# Reshaping a minibinder against a Fusobacterium FMN-binding protein

The starting design was a helical minibinder of 65 residues, rich in acidic side chains, with no dependable predicted position on its target, an FMN-binding domain-containing protein from Fusobacterium.

Target sequence: MKKLKSLMAISFVVLSLGGFAADKMYEATAEAKGYNEEGVPIVLTVKAIKKDGKVVVTDIVAKHQETDKVGGTAIEQLIEEVKTKQNYNKLDSVAGATSTSAGFRRAIRNAVKDIEKQN

Starting binder sequence: RREEFKRYYDDNPDHFKDMFEQYVEDNAAQQGQQPVSVEQMSDEEFSKYFQGFVDDHLAQKAAAA

Co-folded model of the target and the binder:
Amino acid sequence: MKKLKSLMAISFVVLSLGGFAADKMYEATAEAKGYNEEGVPIVLTVKAIKKDGKVVVTDIVAKHQETDKVGGTAIEQLIEEVKTKQNYNKLDSVAGATSTSAGFRRAIRNAVKDIEKQN
Amino acid sequence: RREEFKRYYDDNPDHFKDMFEQYVEDNAAQQGQQPVSVEQMSDEEFSKYFQGFVDDHLAQKAAAA
Repeated sequence: MKKLKSLMAISFVVLSLGGFAADKMYEATAEAKGYNEEGVPIVLTVKAIKKDGKVVVTDIVAKHQETDKVGGTAIEQLIEEVKTKQNYNKLDSVAGATSTSAGFRRAIRNAVKDIEKQN
Repeated sequence: RREEFKRYYDDNPDHFKDMFEQYVEDNAAQQGQQPVSVEQMSDEEFSKYFQGFVDDHLAQKAAAA
């Protein structure tokens, strides 16, 4: 009797593990101008989940025409920093890429605000 | 270099305005303050932020060259 109930509890835990696929994924796209002197914006597509009422960014895809060495590198650093630290409201500029960093900050903030309003 | 940026600004005023507004917001946030809109900014505040913004943009342009 107790062992059968323990086996049912183990099965319930296995079903709970399958619940990882049931986490709702939120997505938003936002853009802002960075360094690009032709006015081509940095476009971010942000994927996130919500945990304890807080947006947790899981992925960021960037489309931009910032320069590869300076602006493009800065965008990659900022993407990883947001995903690691979730500091989308307090991002510092990347040295040597202040204009690109400013555009990234505006875009990510707006995308997260969009996600916060969903549901 | 400042003359180059002024020509850029004159050619692309909306783009420049967006970049400058973001620069002002970043500075205010780092000081824990609310950003002042560019339209409501005093002449003294504008001159200070604009100088810093131009210097930062030209530095990135130089680094990208």

All structures here were computed, and each outcome was inferred from the modelled interface rather than measured. Every step applied several changes together to the best design so far, and the changed residues always belonged to the binder.

## Step 1: Glu25, Asp56, His57 and Lys61

Predicted affinity fell with Glu25→Asp, Asp56→Lys, His57→Trp and Lys61→Met. These changes shortened an acid in the binder's second helix, while reversing a charge and adding hydrophobic surface in the third. Neither design had a reliable placement, so no contact could explain the decline. The starting sequence was kept.

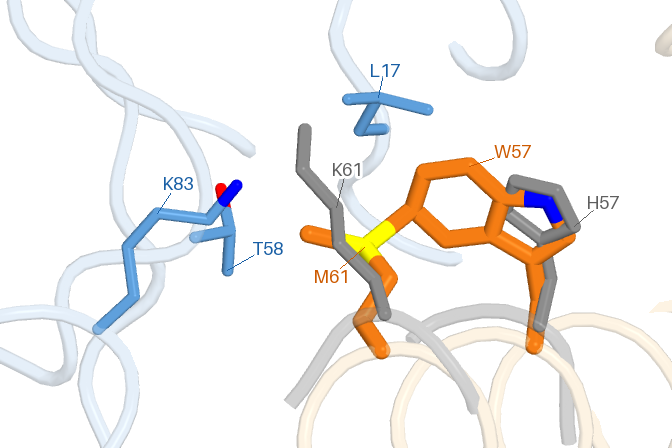
Lys61→Met and His57→Trp near target Leu17, Thr58 and Lys83, with the old binder overlaid on the new pose, old side chains gray, new ones orange and target residues blue. Dashes in these pictures mark polar contacts in a single prediction; some don't hold up in repeat predictions, and the text doesn't count them.

## Step 2: Asn12, Gln22, Glu25 and Asp26

The combination of Asn12→Asp, Gln22→Val, Glu25→Asp and Asp26→Asn was computed to be unfavorable and was dropped. Valine and aspartate generally suit helices less well than glutamine and glutamate, which may have mattered in the second helix, but the binder's position remained too uncertain to interpret.

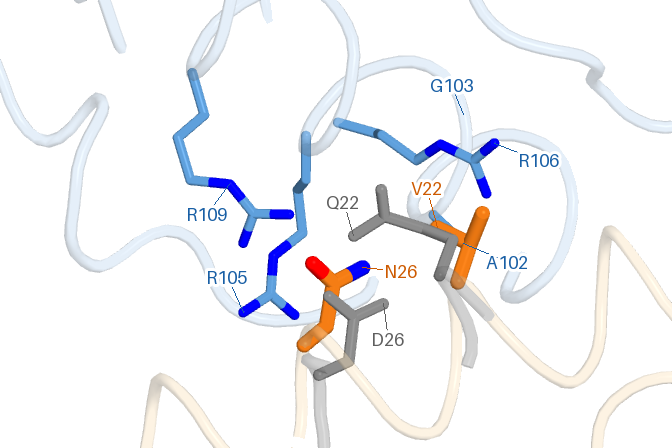
Gln22→Val and Asp26→Asn with target Ala102, Gly103, Arg105, Arg106 and Arg109.

## Step 3: Asp56 and His57

Asp56→Glu and His57→Gln had a negative predicted effect. Both were mild changes to the third helix, one lengthening an acid and the other replacing a polar ring with an amide. The binder still found no definite site, leaving the result unexplained.

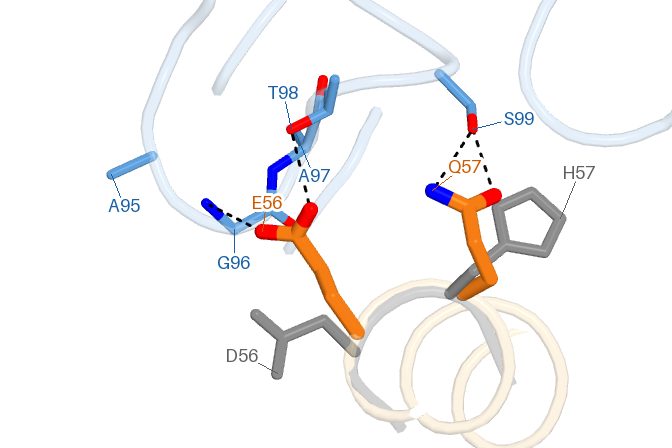
Asp56→Glu and His57→Gln near target Ala95 through Ser99, with the old binder overlaid on the new pose.

## Step 4: Gln22, Glu25, Gln60 and Ala64

Together, Gln22→Arg, Glu25→Gln, Gln60→Ala and Ala64→Tyr were expected to reduce affinity. Making the second helix less negative and adding an aromatic ring near the end of the third produced no trustworthy interface to examine.

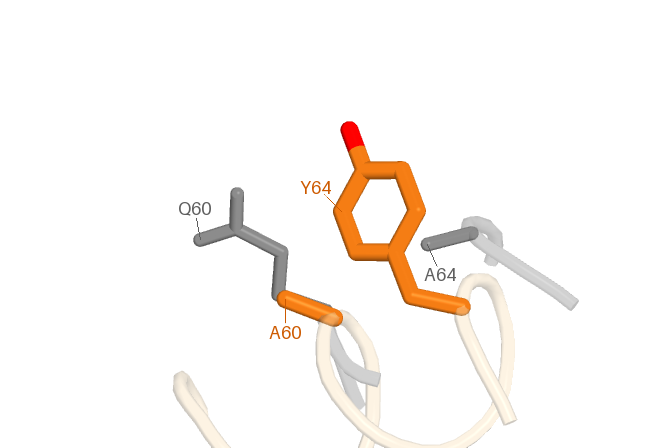
Gln60→Ala and Ala64→Tyr, with the old binder overlaid on the new pose and no target residue near enough to draw.

## Step 5: His15, Glu25, Asp56 and Gln60

With His15→Thr, Glu25→Tyr, Asp56→Phe and Gln60→Ser, predicted affinity fell. Trading acids for aromatic rings can help when the rings have a surface to bury against, but no such fit could be established here.

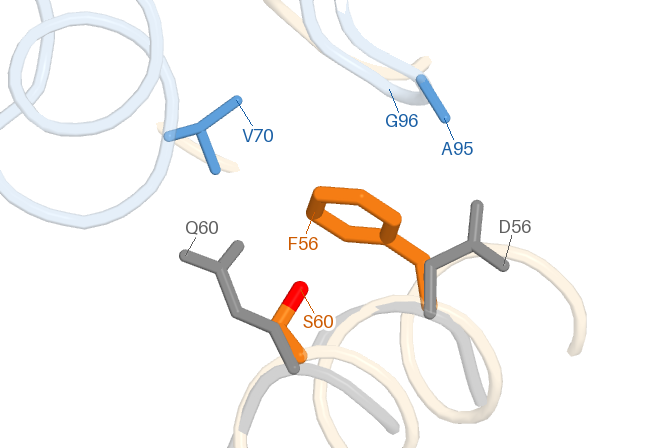
Gln60→Ser and Asp56→Phe near target Val70, Ala95 and Gly96, with the old binder overlaid on the new pose.

## Step 6: Asn12, Asp14, Glu21 and Asp26

The predicted effect of Asn12→Asp, Asp14→Glu, Glu21→Met and Asp26→Glu was negative. They rearranged the acids in and before the second helix without altering net charge. Placement stayed unresolved, and the starting sequence remained the best design so far.

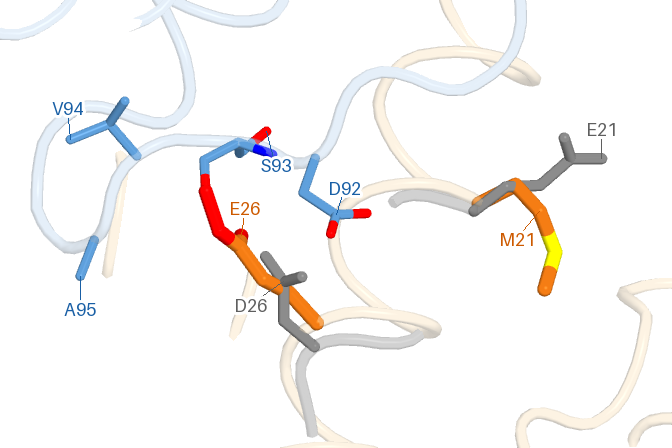
Asp26→Glu and Glu21→Met near target Asp92 through Ala95, with the old binder overlaid on the new pose.

## Step 7: Glu21 and Gln60

Predicted affinity rose with Glu21→Gln and Gln60→Glu, and both were carried forward. The binder now took a defined position. Its Glu60 lay against target Tyr35 and Ala97, hydrogen bonding to the backbone of target Thr98, Ser99 and Thr100 and to the Thr100 side chain.

Those three residues begin a target helix, where exposed backbone NH groups and a partial positive charge typically welcome a carboxylate. This fit plausibly outweighed repulsion from nearby target Glu66. Binder Gln21 made no consistent contact, so Glu60 was the likelier contributor, although the two were not tested separately.

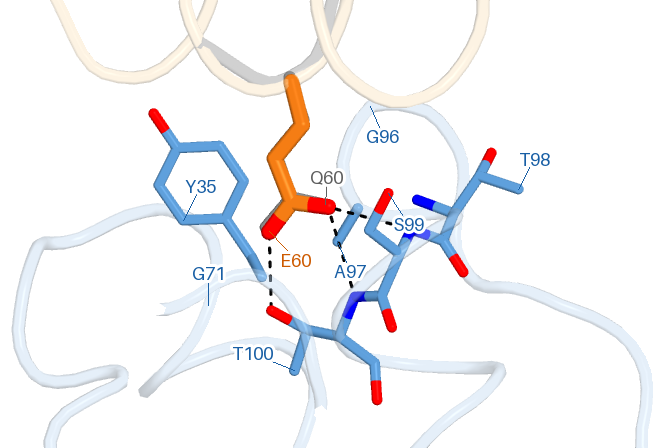
Gln60→Glu with target Tyr35, Gly71 and Gly96 through Thr100.

## Step 8: Asn12, Asp18, Gln22 and Lys61

Asn12→Gln, Asp18→Gly, Gln22→Arg and Lys61→Ala were computed to be strongly unfavorable, and the defined placement disappeared. Binder Asp18 had formed a salt bridge with target Lys33, and binder Lys61 another with target Glu37. The changes removed both charges and put an arginine where Gln22 had touched target Arg106, inviting repulsion. Any of these could have contributed, whereas Asn12 had only grazed the target.

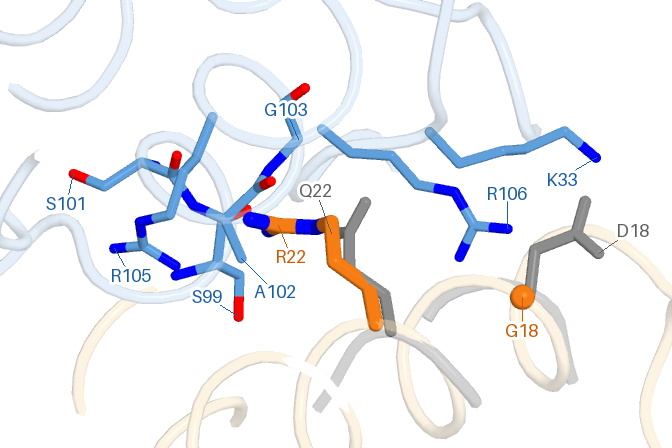
Gln22→Arg and Asp18→Gly overlaid on the earlier pose, near target Lys33, Ala102, Arg105 and Arg106.

## Step 9: Asp56 and His57

Predicted affinity fell sharply with Asp56→Glu and His57→Tyr. Binder Asp56 had rested on target Thr98, while His57 lay against target Tyr35 and hydrogen bonded to target Glu37. Tyrosine is longer than histidine and may have been unable to reproduce that geometry, but the variant could not be placed well enough to tell.

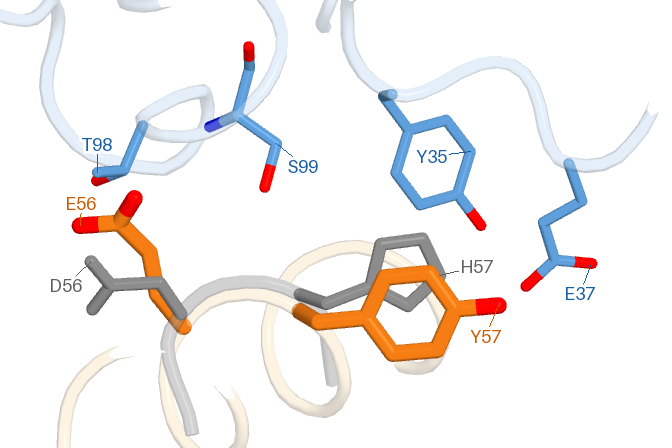
His57→Tyr and Asp56→Glu overlaid on the earlier pose, near target Tyr35, Glu37, Thr98 and Ser99.

## Step 10: Asp18 and Glu60

Asp18→Asn and Glu60→Lys had a large negative predicted effect, leaving the binder without a settled position. Lysine cannot accept the backbone hydrogen bonds that Glu60 had received from the target helix, and asparagine lacks the charge to form a salt bridge with target Lys33. Either loss might explain the result. The step 7 design was retained.

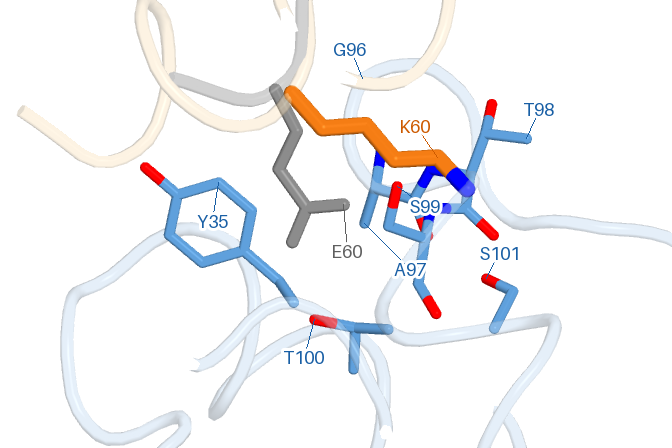
Glu60→Lys overlaid on the earlier pose, near target Tyr35 and Gly96 through Ser101.

## Step 11: His15, Gln22, Asn27 and Pro35

His15→Thr, Gln22→Ser, Asn27→Gln and Pro35→Ile were expected to enhance affinity, and all four were kept. Where binder Gln22 had leaned on target Arg106, Ser22 hydrogen bonded to that arginine and to the backbone of target Lys33. Binder Glu25 gained contact with target Arg106, and binder Asp26 with target Ala102, suggesting that the smaller serine let the second helix settle closer.

The gain came even though Thr15 only brushed the target loop where His15 had packed and bonded to the Asn36 backbone. Binder Gln27 and Ile35 had no persistent target contacts.

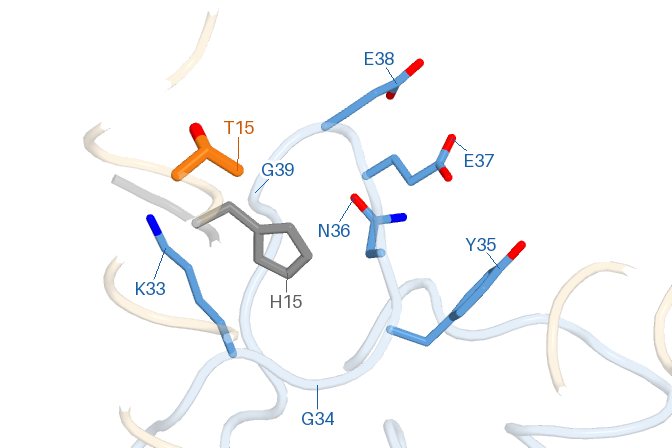
His15→Thr beside target Lys33 through Gly39.

## Step 12: Lys6 and Asp26

Predicted affinity rose substantially with Lys6→Arg and Asp26→Tyr, giving a new best design so far. Binder Asp26 had touched target Ala102 and formed a salt bridge with target Arg105. Tyr26 gave up that pairing but spread across target Thr98, Ser101, Ala102 and Arg105.

Nearby, binder Tyr23 reached target Thr98 and binder Ala29 reached target Arg105, while Ser22 exchanged its bond to target Arg106 for contact with Ala102. Position 6 made no steady contact before or after, so broader packing around the ring was the most plausible explanation.

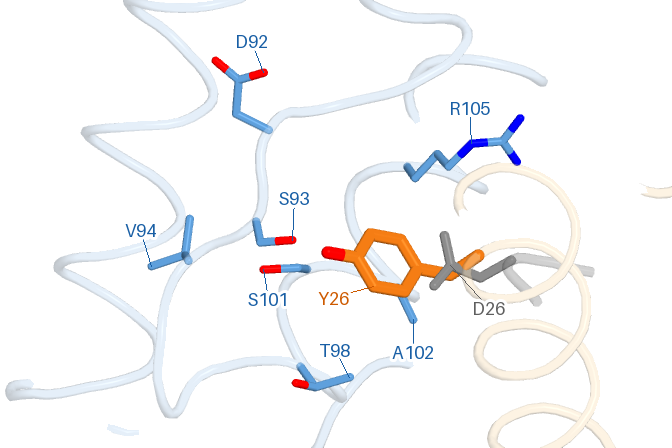
Asp26→Tyr with target Asp92 through Val94, Thr98, Ser101, Ala102 and Arg105.

## Step 13: Gln30 and Asp56

The pair Gln30→Ala and Asp56→Leu was computed to be highly unfavorable, with no reliable placement. Alanine could not replace the hydrogen bonds from binder Gln30 to target Ser93 and the backbone of target Leu91. Leucine also put a branched hydrocarbon where a short acid had met polar target Thr98. The two effects could not be separated.

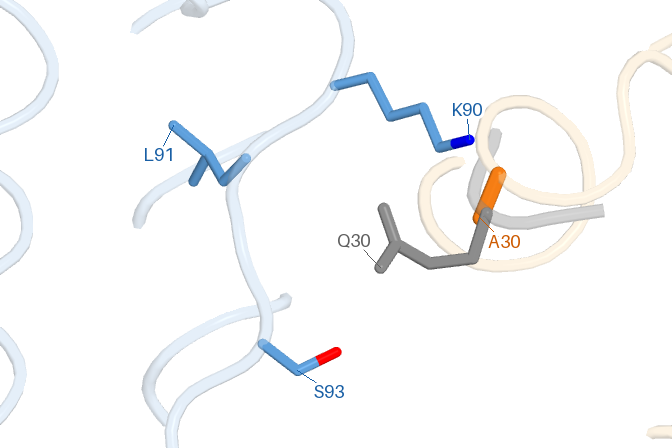
Gln30→Ala overlaid on the earlier pose, near target Lys90, Leu91 and Ser93.

## Step 14: Asp18, Gln21, Glu25 and Ala64

Asp18→Glu, Gln21→Arg, Glu25→Tyr and Ala64→Met were expected to reduce affinity greatly, and the binder's position became uncertain. By this stage binder Gln21 and Glu25 both touched target Arg106, Glu25 through a salt bridge. Removing that acid while adding an arginine probably made the patch repulsive. Longer side chains at binder positions 18 and 64 may also have fitted poorly, the first at target Lys33 and the second at target Thr67 and Val70.

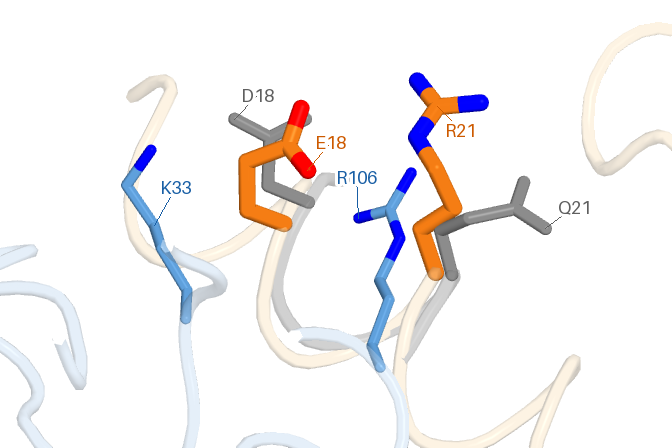
Asp18→Glu and Gln21→Arg overlaid on the earlier pose, near target Lys33 and Arg106.

## Step 15: Thr15, Phe16, Gln21 and Glu60

With Thr15→Ile, Phe16→Arg, Gln21→Leu and Glu60→Ala, predicted affinity fell steeply and no dependable interface remained. Binder Thr15 and Phe16 had only skimmed the target, and Gln21 had rested on target Arg106. The leading suspect was Ala60, whose methyl group could make none of the glutamate's hydrogen bonds.

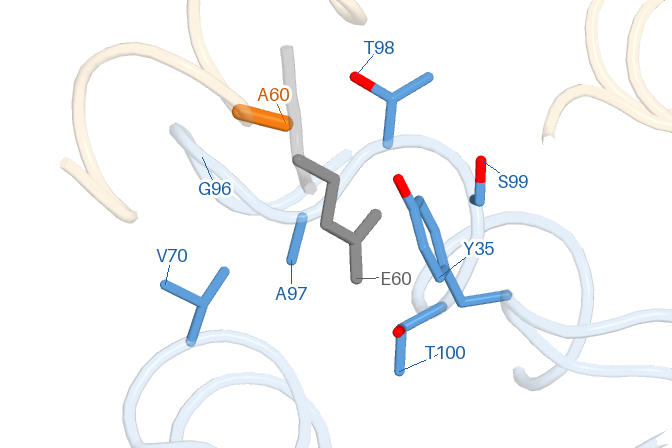
Glu60→Ala with target Tyr35, Val70 and Gly96 through Thr100.

## Step 16: Glu25 and Glu60

The predicted effect of Glu25→Arg and Glu60→Gln was strongly negative, and the binder lost its defined site. Glutamine keeps roughly the shape of glutamate without the charge, so the result was consistent with the target helix preferring an anion. However, Arg25 also replaced a salt bridge partner of target Arg106 with a like charge, which could have been costly by itself.

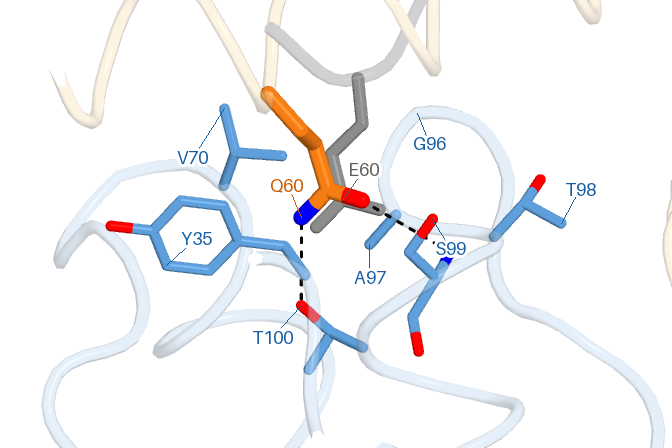
Glu60→Gln with target Tyr35, Val70 and Gly96 through Thr100.

## Step 17: Ala29 and Asp56

Ala29→Gly and Asp56→Glu were computed to be very unfavorable, although the binder kept a defined position. Glu56 gained a hydrogen bond to target Thr98, but Gly29 scarcely reached target Arg105. Binder Tyr26 left target Thr98 and Ser101 to touch target Asp92 and bond with target Ser93, which lost its bond to binder Gln30.

Flexible glycine may have loosened the second helix, or the longer acid may have displaced the tyrosine. In either case, the new hydrogen bonds apparently did not compensate for the disturbed packing.

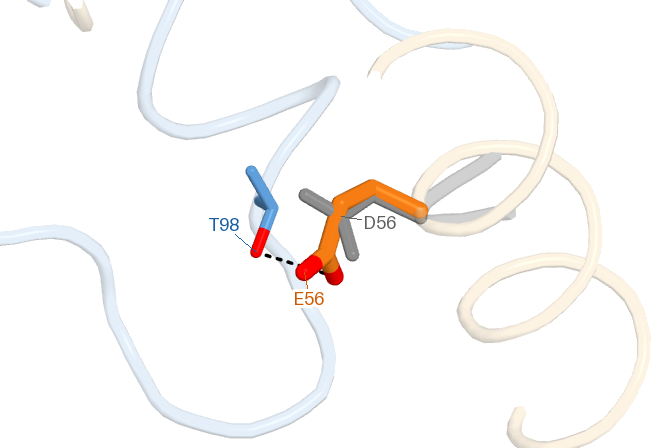
Asp56→Glu beside target Thr98.

## Step 18: Gln21, Gln30, Ile35 and His57

Predicted affinity fell markedly after Gln21→Lys, Gln30→Ser, Ile35→Val and His57→Phe, and the placement became unreliable. Phenylalanine could not reproduce the hydrogen bond from binder His57 to target Glu37. Serine was probably too short to reach target Leu91 and Ser93, and lysine brought positive charge to a position beside target Arg106. Binder Ile35 had made only glancing contact.

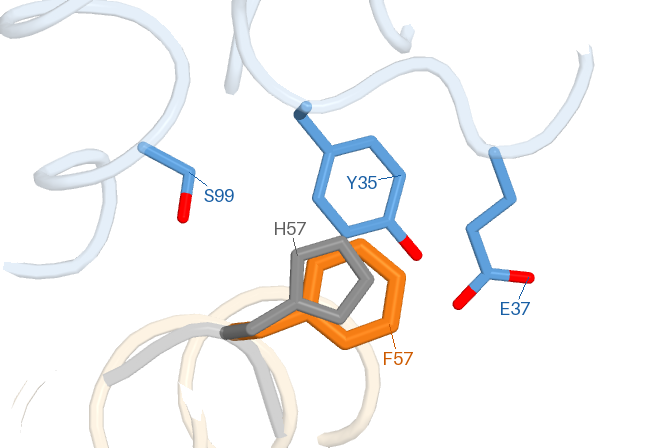
His57→Phe overlaid on the earlier pose, near target Tyr35, Glu37 and Ser99.

## Step 19: Met19, Glu25, Gln30 and Glu60

Met19→Lys, Glu25→Gln, Gln30→Ile and Glu60→Ser were expected to reduce affinity severely and were discarded. Binder Met19 had lain against target Lys33 and Tyr35, where another lysine risked repulsion. The other changes removed the acid paired with target Arg106, the amide bonded to target Ser93 and the carboxylate capping the target helix. The variant had no clear position, and no single cause could be assigned.

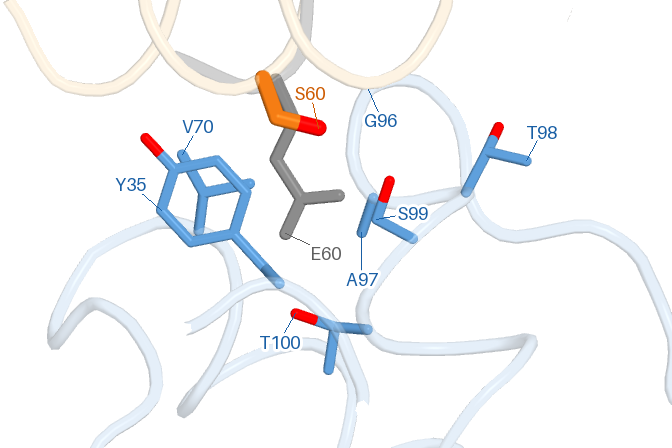
Glu60→Ser overlaid on the earlier pose, near target Tyr35, Val70 and Gly96 through Thr100.

## What this target wants from a binder

The best design overall came from step 12, with a confidently modelled interface and far higher predicted affinity than the start. It carried Lys6→Arg, His15→Thr, Glu21→Gln, Gln22→Ser, Asp26→Tyr, Asn27→Gln, Pro35→Ile and Gln60→Glu.

Final binder sequence: RREEFRRYYDDNPDTFKDMFQSYVEYQAAQQGQQIVSVEQMSDEEFSKYFQGFVDDHLAEKAAAA

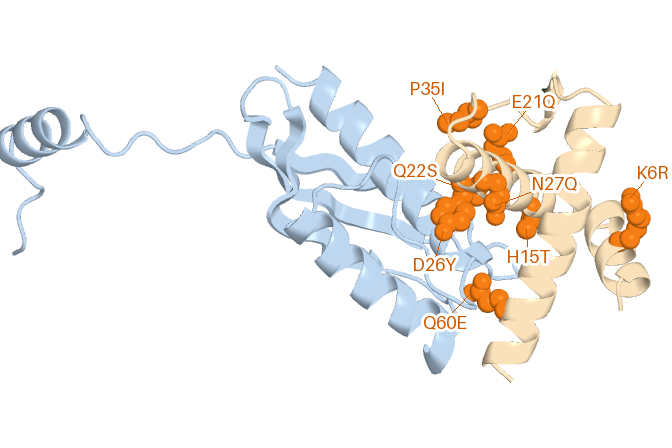
The whole final complex, with the target pale blue, the binder pale orange and side chains that differ from the start as orange spheres.

Because changes always came in groups, preferences at single positions remained inferences. On the binder's third helix, the predictions favored glutamate at position 60, capping the target helix at Thr98 through Thr100. Around it they favored a short acid at 56 against target Thr98, histidine at 57 and lysine at 61 against target Tyr35 and Glu37, and a small residue at 64.

On the second helix, they favored a small polar side chain at 22 and an aromatic ring at 26, lying along the target helix around Ala102. Acids at 18 and 25 matched target Lys33 and Arg106, binder Met19 and Ala29 supplied nonpolar packing, and a long amide at 30 reached target Leu91 and Ser93.

The predictions disfavored combinations that removed the binder's Glu60 carboxylate, placed positive charge at 19, 21, 22 or 25, replaced the hydrogen bonding side chains at 30 or 57, enlarged position 56, or put glycine in the second helix.